# Nanobody variants against ubiquitin-fold modifier-conjugating enzyme 1

The target is ubiquitin-fold modifier-conjugating enzyme 1 from Dictyostelium discoideum: MDNHTKQTVQQIPLLTVKAGPRDGDKWIDRLKEEYQALIKYVEINKKADNDWFNIESNPLGTRWQGKCWYIYNFKKYEFDLEFDMPVTYPETAPEIAIPELDGKTEKMYRGGKICLTIHFKPLWSRNVPHFGIAHALALGLAPWLAAEVPHLVDNGIIKHKEDK

The starting nanobody, numbered sequentially along its chain: EVQLLESGGGEVQPGGSLRLSCAASGFTVSDSPMSWYRQAPGKQREWVSTIISDGIIDYAESVKGRFTISRDNAKNTLYLQMSSLRAEDTAVYYCAKRTFWFSVRRGDEKNVDYWGQGTLVTVKP

In silico complex, binder last:
Amino acid sequence: MDNHTKQTVQQIPLLTVKAGPRDGDKWIDRLKEEYQALIKYVEINKKADNDWFNIESNPLGTRWQGKCWYIYNFKKYEFDLEFDMPVTYPETAPEIAIPELDGKTEKMYRGGKICLTIHFKPLWSRNVPHFGIAHALALGLAPWLAAEVPHLVDNGIIKHKEDK
Amino acid sequence: EVQLLESGGGEVQPGGSLRLSCAASGFTVSDSPMSWYRQAPGKQREWVSTIISDGIIDYAESVKGRFTISRDNAKNTLYLQMSSLRAEDTAVYYCAKRTFWFSVRRGDEKNVDYWGQGTLVTVKP
């Protein structure tokens, strides 16, 4: 993890409530922490001129959807993303999907669920319940985009909307 | 038909207090995220505060500690309690009903379904 990423992740608030979607009032308390951490992470990213995602949840906080962006060779690539909170959350990290890329890269499972490095699950497990959605984005999705989008573009698998 | 009707605006001295109300009809105020926005003369509308279901609340930095958003589900009414008012708080204040999806972006107006007509708050110089 480079120093810039490490410094950014260290600024994201750690969570305290160990609760998943079926834990009643504790889930509401956890969800409050999730939104606070996400809002802070968005503010950090805006100040760094790297406002690279926008997500929203359903009223119950169990389904999340949005968009993410990656700049490569001076062009901004946009992807839809989605994920469900697992019933075992926060023991299990959410599995983020980019459905439009399904079948277009070996770094995905069925349904467009991104395949993270072998280091991610141990890192998540060591930090339960302190890591949340913002950490999954910062430590999972952001590095995945940085590794994979250049490959997809360079090999002609995806094109920017202006080049299509 | 969804309607939002703001009231409680008026003139106040610096350091004073006002309570804004937003009477909602056509939906249950507890079923949607609700926000306050404001627009000062000659400026763009800016986000003030949001209440998401079950007490998840956020404020713009400029009003944090001075303003309190709340709602009364029995009266189907959203409130903004304003205290320690400053000249910079002079604006038309708008009540807003947001979509079913809760955005992590504080002031994103694309998630607003319905706007009230606004109520003027004037803080004397």
């Amino acid at each position: 993890m480079d120093n810039h990423t490490k410094q950014t992740v260290q600024q994201i608030p750690l969570l305290t409530v160990k609760a998943g979607p079926r834990d009643g009032d504790k889930w509401i308390d956890r969800l409050k922490e999730e939104y606070q951490a996400l809002i802070k992470y968005v503010e950090i990213n805006k100040k760094a001129d790297n406002d690279w995602f926008n997500i929203e949840s359903n009223p119950l906080g169990t389904r999340w959807q949005g968009k993410c962006w990656y700049i490569y060779n001076f062009k901004k690539y946009e992807f839809d993303l989605e994920f469900d909170m697992p019933v075992t959350y926060p023991e299990t990290a959410p599995e983020i999907a980019i459905p439009e890329l399904d079948g277009k890269t070996e770094k995905m499972y069925r349904g467009g669920k991104i395949c993270l490095t072998i280091h991610f699950k141990p890192l998540w497990s060591r930090n339960v319940p302190h890591f949340g959605i913002a950490h999954a984005l910062a430590l999972g999705l952001a590095p995945w985009l940085a590794a994979e989008v250049p490959h997809l573009v360079d090999n002609g698998i995806i094109k920017h909307k202006e080049d299509k | 038909e969804v309607q939002l009707l703001e009231s409680g605006g008026g003139e106040v001295q610096p350091g004073g207090s006002l309570r804004l109300s937003c009477a909602a009809s056509g939906f249950t105020v507890s079923d949607s995220p609700m926000s306050w926005y404001r627009q000062a003369p000659g400026k763009q509308r800016e986000w003030v505060s949001t209440i998401i279901s079950d007490g998840i609340i956020d404020y713009a930095e400029s009003v944090k500690g001075r303003f309190t958003i709340s709602r009364d589900n029995a009266k189907n009414t959203l409130y903004l309690q304003m205290s320690s008012l400053r000249a910079e708080d002079t604006a038309v204040y708008y009540c807003a009903k947001r979509t079913f999806w809760f955005s992590v972006r504080r002031g994103d107006e694309k998630n607003v379904d319905y706007w009230g007509q606004g109520t003027l708050v004037t803080v004397k110089p």

All structures and outcomes here are computed predictions, plausible but untested by experiment.

1. In the binder's CDR2, S53 has no lasting target contact and D58 grazes target I39, against which CDR3 residue R106 rests. What do S53→T, D58→F and R106→P do together?

Result: The variant outperforms the start in silico and becomes the current lead. F58 lies against target Y35 and I39, P106 keeps the I39 contact, and T53 brushes target I28. Binder I52 also gains target Y35. An aromatic ring probably suits this hydrophobic helix face better than a carboxylate, though no replacement is isolated.

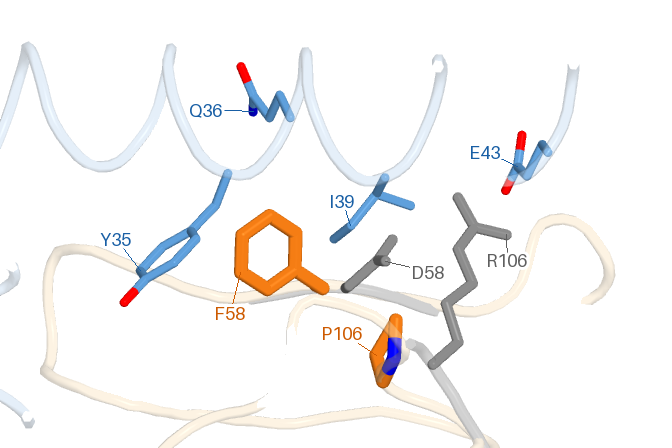
D58→F and R106→P near target Y35, Q36, I39 and E43, with old side chains gray, new ones orange and target residues blue. These views use one predicted model apiece and draw its polar contacts as dashes; only those that persist from model to model count as bonds in the text.

2. Binder P33 in CDR1 makes no regular contact, F58 covers target Y35 and I39, and CDR3 residue W101 spans target E56, S57, N58, R63 and Q65. How do P33→Y, F58→D and W101→Y fare?

Result: The variant ranks far worse and is dropped. It cannot be placed reliably on the target, perhaps because two aromatic contacts are disturbed at once.

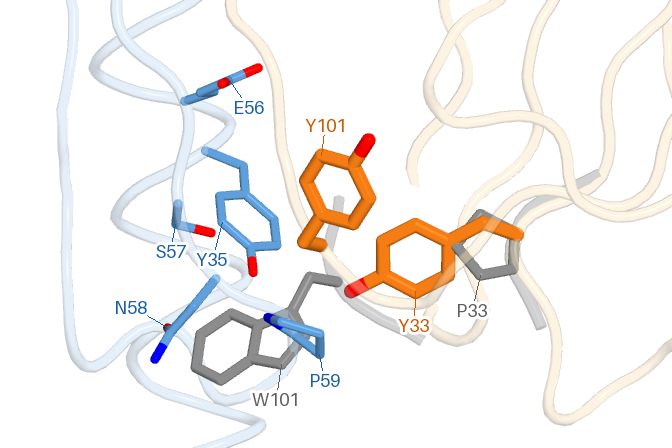
W101→Y and P33→Y near target Y35 and E56 to P59, with the old binder superposed on the new pose.

3. In CDR3, S103 hydrogen-bonds to target N54, which binder D108 only just reaches. What follows from S103→V and D108→Q?

Result: The pair is predicted to be strongly deleterious and is discarded. No dependable pose emerges. Valine lacks serine's hydroxyl, so a lost hydrogen bond may contribute, but the charge removed at 108 could matter too.

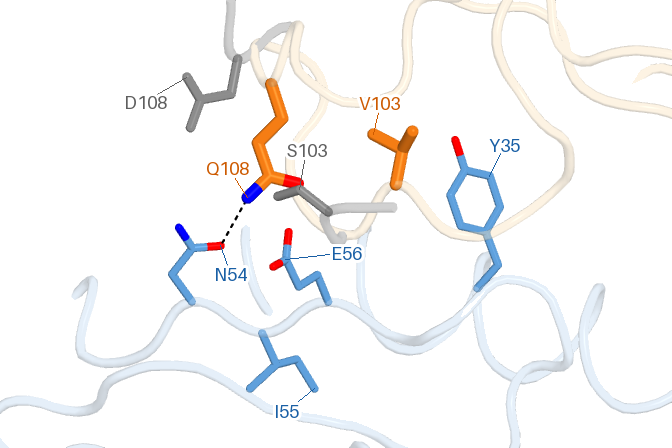
S103→V and D108→Q near target Y35, N54, I55 and E56.

4. CDR2 residue G55 skims target I28 and K32. In CDR3, V104 contacts target Y35, L38 and I55, with a backbone hydrogen bond to I55. Binder R105 forms a salt bridge with target D51 and hydrogen-bonds to N54 and the F53 backbone, close to the target's positive K46. What is the effect of G55→R, V104→S and R105→V?

Result: The set is predicted to be neutral, and the current lead stays. R55 forms salt bridges with target D25 and D29, as binder K110 does with target E56. S104 keeps the backbone bond and adds a hydrogen bond to target N54, while V105 makes only faint contacts. The polar gains may offset the lost packing and D51 salt bridge.

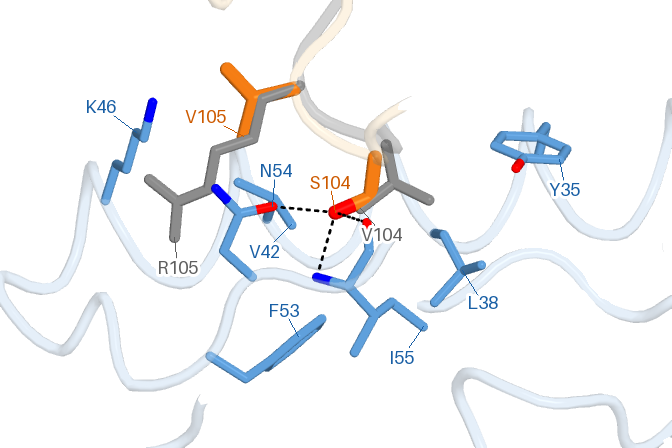
V104→S and R105→V among target Y35, L38, V42, K46, N54 and I55.

5. CDR2 residue D54 has no persistent target partner in the current lead. What happens with D54→F alone?

Result: The variant ranks about the same and is not adopted. F54 reaches target I28 and L60, but other contacts rearrange: binder I52 loses target Y35, and binder F58 trades target I39 for K32. Gains and losses appear to cancel.

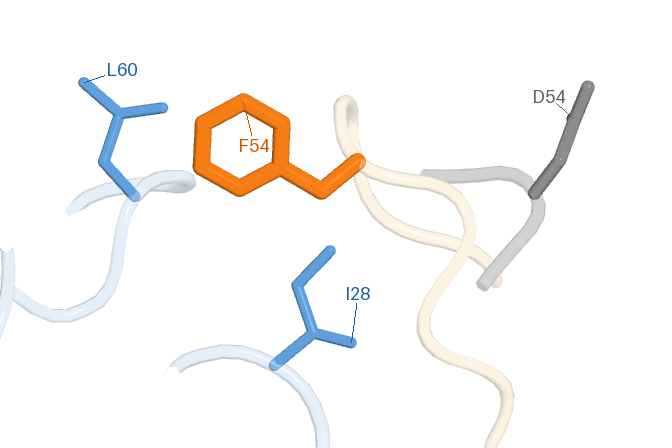
D54→F beside target I28 and L60, with the old binder superposed on the new pose.

6. CDR3 residue F100 leans on target P59, while binder R105 pairs with target D51 near the like charge of K46. How do F100→K and R105→N affect the design?

Result: They are predicted to be slightly beneficial, and both enter the current lead. K100 only grazes target S57 and P59, N105 hydrogen-bonds to target K46, and binder D108 gains a hydrogen bond to target N54. Turning repulsion into a hydrogen bond may repay the lost salt bridge, although either replacement could account for the gain.

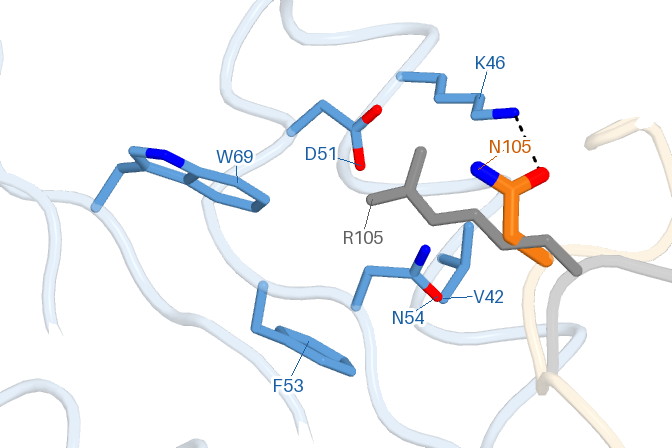
R105→N near target V42, K46, D51, F53 and N54.

7. Binder T53 lightly touches target P59, and binder W101 spreads over the target strands and loop bearing E56, S57, N58, R63 and Q65. Where do T53→N and W101→T rank?

Result: The variant ranks worse, so neither is kept. N53 remains peripheral. T101 hydrogen-bonds to target E56 but covers only E56 and S57, and binder I56 loses target K32 and Y35. Reduced packing in both binder loops is a likely cause.

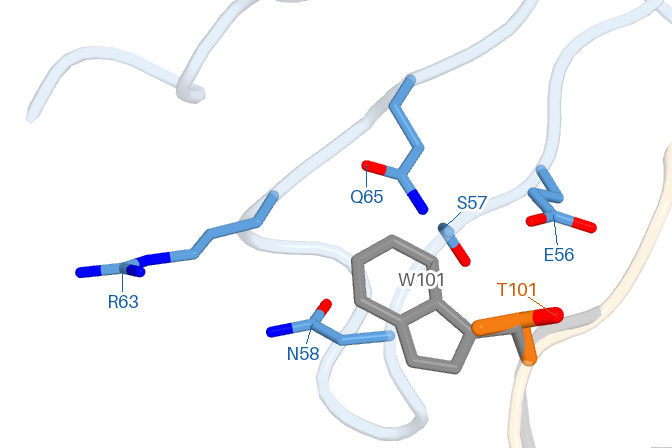
W101→T against target E56, S57, N58, R63 and Q65.

8. CDR2 residue I56 lies along the target helix at I28, K32 and Y35, and binder N105 hydrogen-bonds to target K46. What comes of I56→K and N105→Q?

Result: This step underperforms in silico and is set aside. K56 merely brushes target Q36. Q105 gives up target K46 for hydrogen bonds to D51 and the F53 backbone. Lysine plausibly fits poorly on a hydrophobic patch beside the target's positive K32, though the longer amide may share the cost.

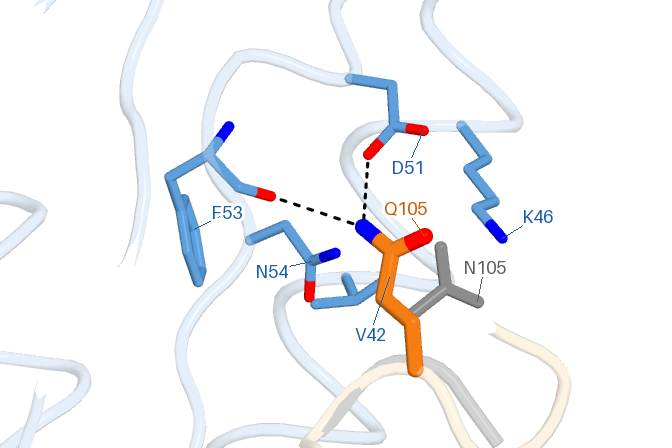
N105→Q near target V42, K46, D51, F53 and N54.

9. Binder F58 contacts target Y35, Q36 and I39. In CDR3, F102 meets target Y35 and V104 meets target L38, I55 and W64, while their backbones hydrogen-bond to target S57 and I55, respectively. How does the design respond to F58→D, F102→S and V104→F?

Result: The combination is predicted to be very harmful and is rejected. Its placement is too uncertain to assign contacts. Removing rings from around target Y35 and crowding the valine's site are both possible causes.

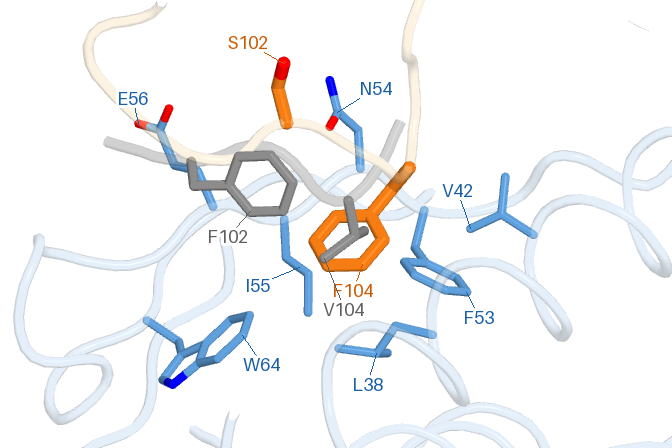
V104→F and F102→S near target L38, V42, I55 and W64.

10. In the current lead, which now carries K100 and N105, binder D54 rests against target I28. What does D54→F do in this setting?

Result: The replacement is predicted to be helpful and joins the current lead. F54 settles against target I28, P59 and L60, and binder N105 adds a hydrogen bond to target N54, though some other CDR3 contacts lapse. The ring probably suits this nonpolar patch better than a charge does. Unlike in step 5, binder I52 and F58 keep their partners, which may explain the different outcome.

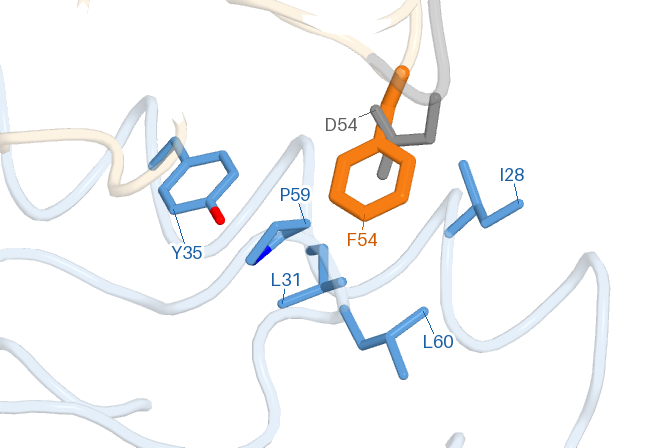
D54→F among target I28, L31, Y35, P59 and L60.

11. CDR2 residue I57 sits between two interface residues but has no stable target contact itself. What does I57→T change?

Result: It is predicted to be harmless but brings no gain, so I57 stays. T57 also has no regular partner, which probably explains the tolerance despite small contact changes elsewhere.

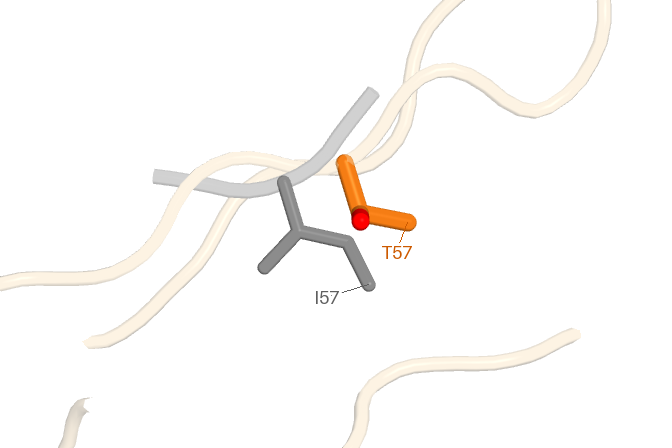
I57→T, with no target residue near enough to draw.

12. Binder I52 touches target Y35, and binder F54 covers target I28, P59 and L60. Binder V104 contacts target L38 and pairs with the I55 backbone. What is the outcome of I52→Y, F54→M and V104→G?

Result: The variant underperforms by a wide margin in silico, leaving the current lead in place. Y52 and M54 retain their predecessors' partners, but G104 loses the backbone bond. The pose shifts, and binder W101 leaves target S57, N58 and R63. Flexible glycine may loosen the pairing that positions CDR3, although the CDR2 replacements could also move the binder.

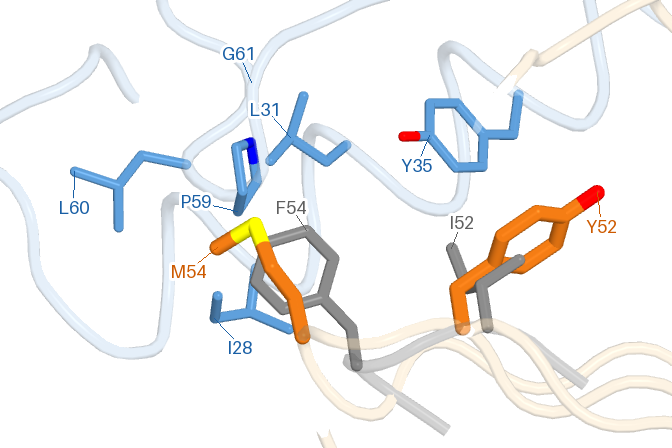
F54→M and I52→Y near target I28, L31, Y35, P59 and L60.

13. Binder I56 contacts target K32 and Y35, and binder W101 covers the target patch around E56 and R63. Binder F102 lies on target Y35 and bonds to the S57 backbone. How do I56→Q, W101→S and F102→H compare?

Result: Together they are predicted to be neutral and are not carried forward. Q56 keeps target K32, and S101 hydrogen-bonds to target E56. H102 preserves the Y35 contact and S57 bond while adding target P59 and a backbone-mediated hydrogen bond with Y35. Tryptophan is thus dispensable in this combination, perhaps because the new contacts compensate.

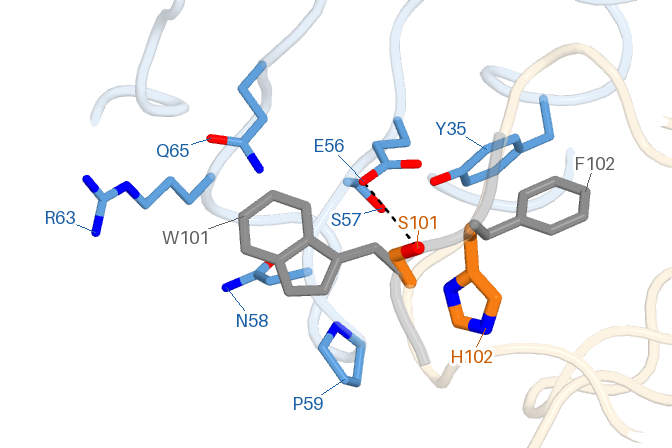
F102→H and W101→S near target Y35, E56, S57, P59 and R63.

14. Binder K100 has only glancing contact with target S57 and P59, while binder W101 reaches across to target R63 and Q65. What do K100→S and W101→Y yield?

Result: The pair ranks worse and is dropped. S100 sits against target P59, and Y101 keeps the tryptophan's partners except target R63. The smaller ring may cover the patch less well, without the compensation suggested in step 13, but the effect of S100 cannot be separated.

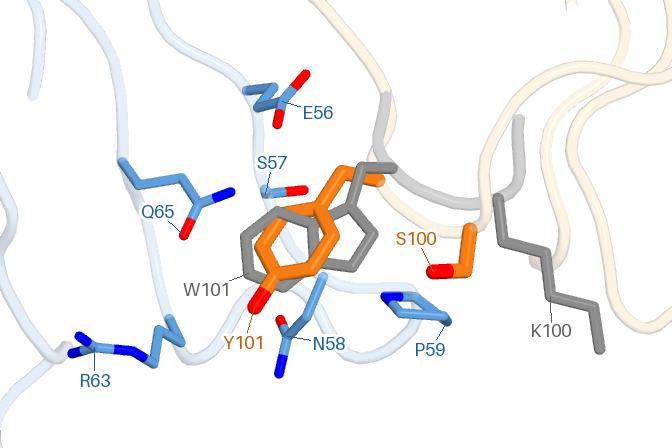
W101→Y and K100→S beside target E56 to P59, R63 and Q65.

15. Binder F54 covers target I28, P59 and L60, binder I56 meets target K32 and Y35, and binder N105 hydrogen-bonds to target K46 and N54. What happens with F54→D, I56→Y and N105→R?

Result: The variant probably ranks worse and is not adopted. D54 scarcely reaches target P59, while Y56 contacts target I28 and K32 and bonds to the I28 backbone. R105 regains the salt bridge with target D51, along with the like charge of K46 nearby. Any penalty may reflect that repulsion and the uncovered nonpolar patch.

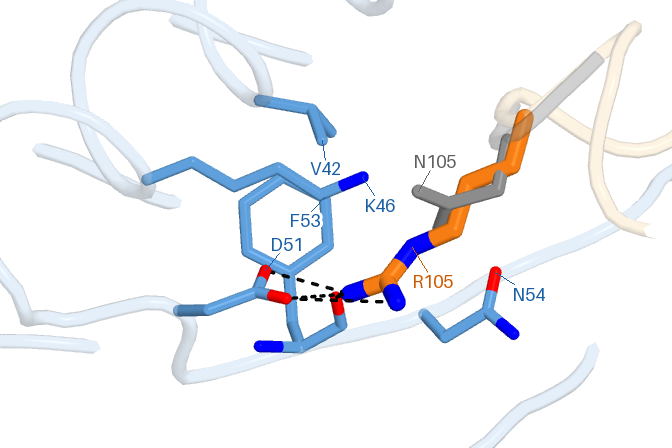
N105→R near target V42, K46, D51, F53 and N54.

The best design comes from step 10 and carries S53→T, D54→F, D58→F, F100→K, R105→N and R106→P. It ranks far better than the start, and its interface is predicted with moderate confidence.

Its sequence: EVQLLESGGGEVQPGGSLRLSCAASGFTVSDSPMSWYRQAPGKQREWVSTIITFGIIFYAESVKGRFTISRDNAKNTLYLQMSSLRAEDTAVYYCAKRTKWFSVNPGDEKNVDYWGQGTLVTVKP

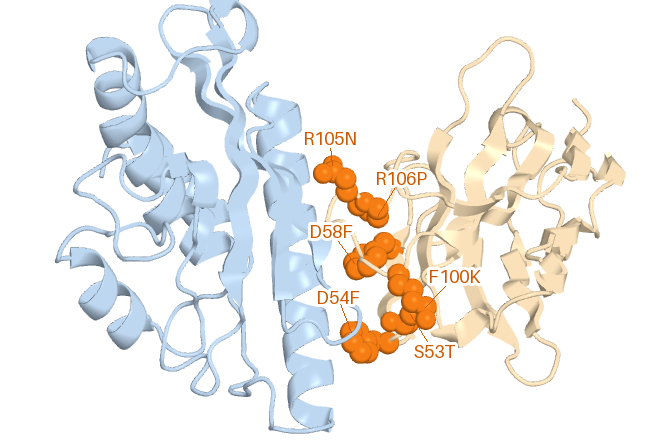
The whole final complex, with the target pale blue, the binder pale orange and side chains that differ from the start as orange spheres.

Against this target, the predictions favor a hydrophobic CDR2 face: F54 on target I28, P59 and L60, I52 and I56 around target Y35, and F58 on target I39, joined there by CDR3's P106. The benefit of F54 depends on the surrounding sequence.

In CDR3, they favor backbone pairing of positions 102 and 104 with target S57 and I55, using a ring at 102 and a compact side chain at 104, such as valine or, in one combination, serine. The preferred pattern also includes S103 bonded to target N54 and an uncharged N105 beside target K46. Tryptophan is the safest choice at 101, though serine holds level alongside Q56 and H102.

The predictions argue against aspartate at binder positions 54 and 58, lysine at 56, valine at 103, and glycine or phenylalanine at 104. Most of these cautions are tentative, because they rest on replacements made together.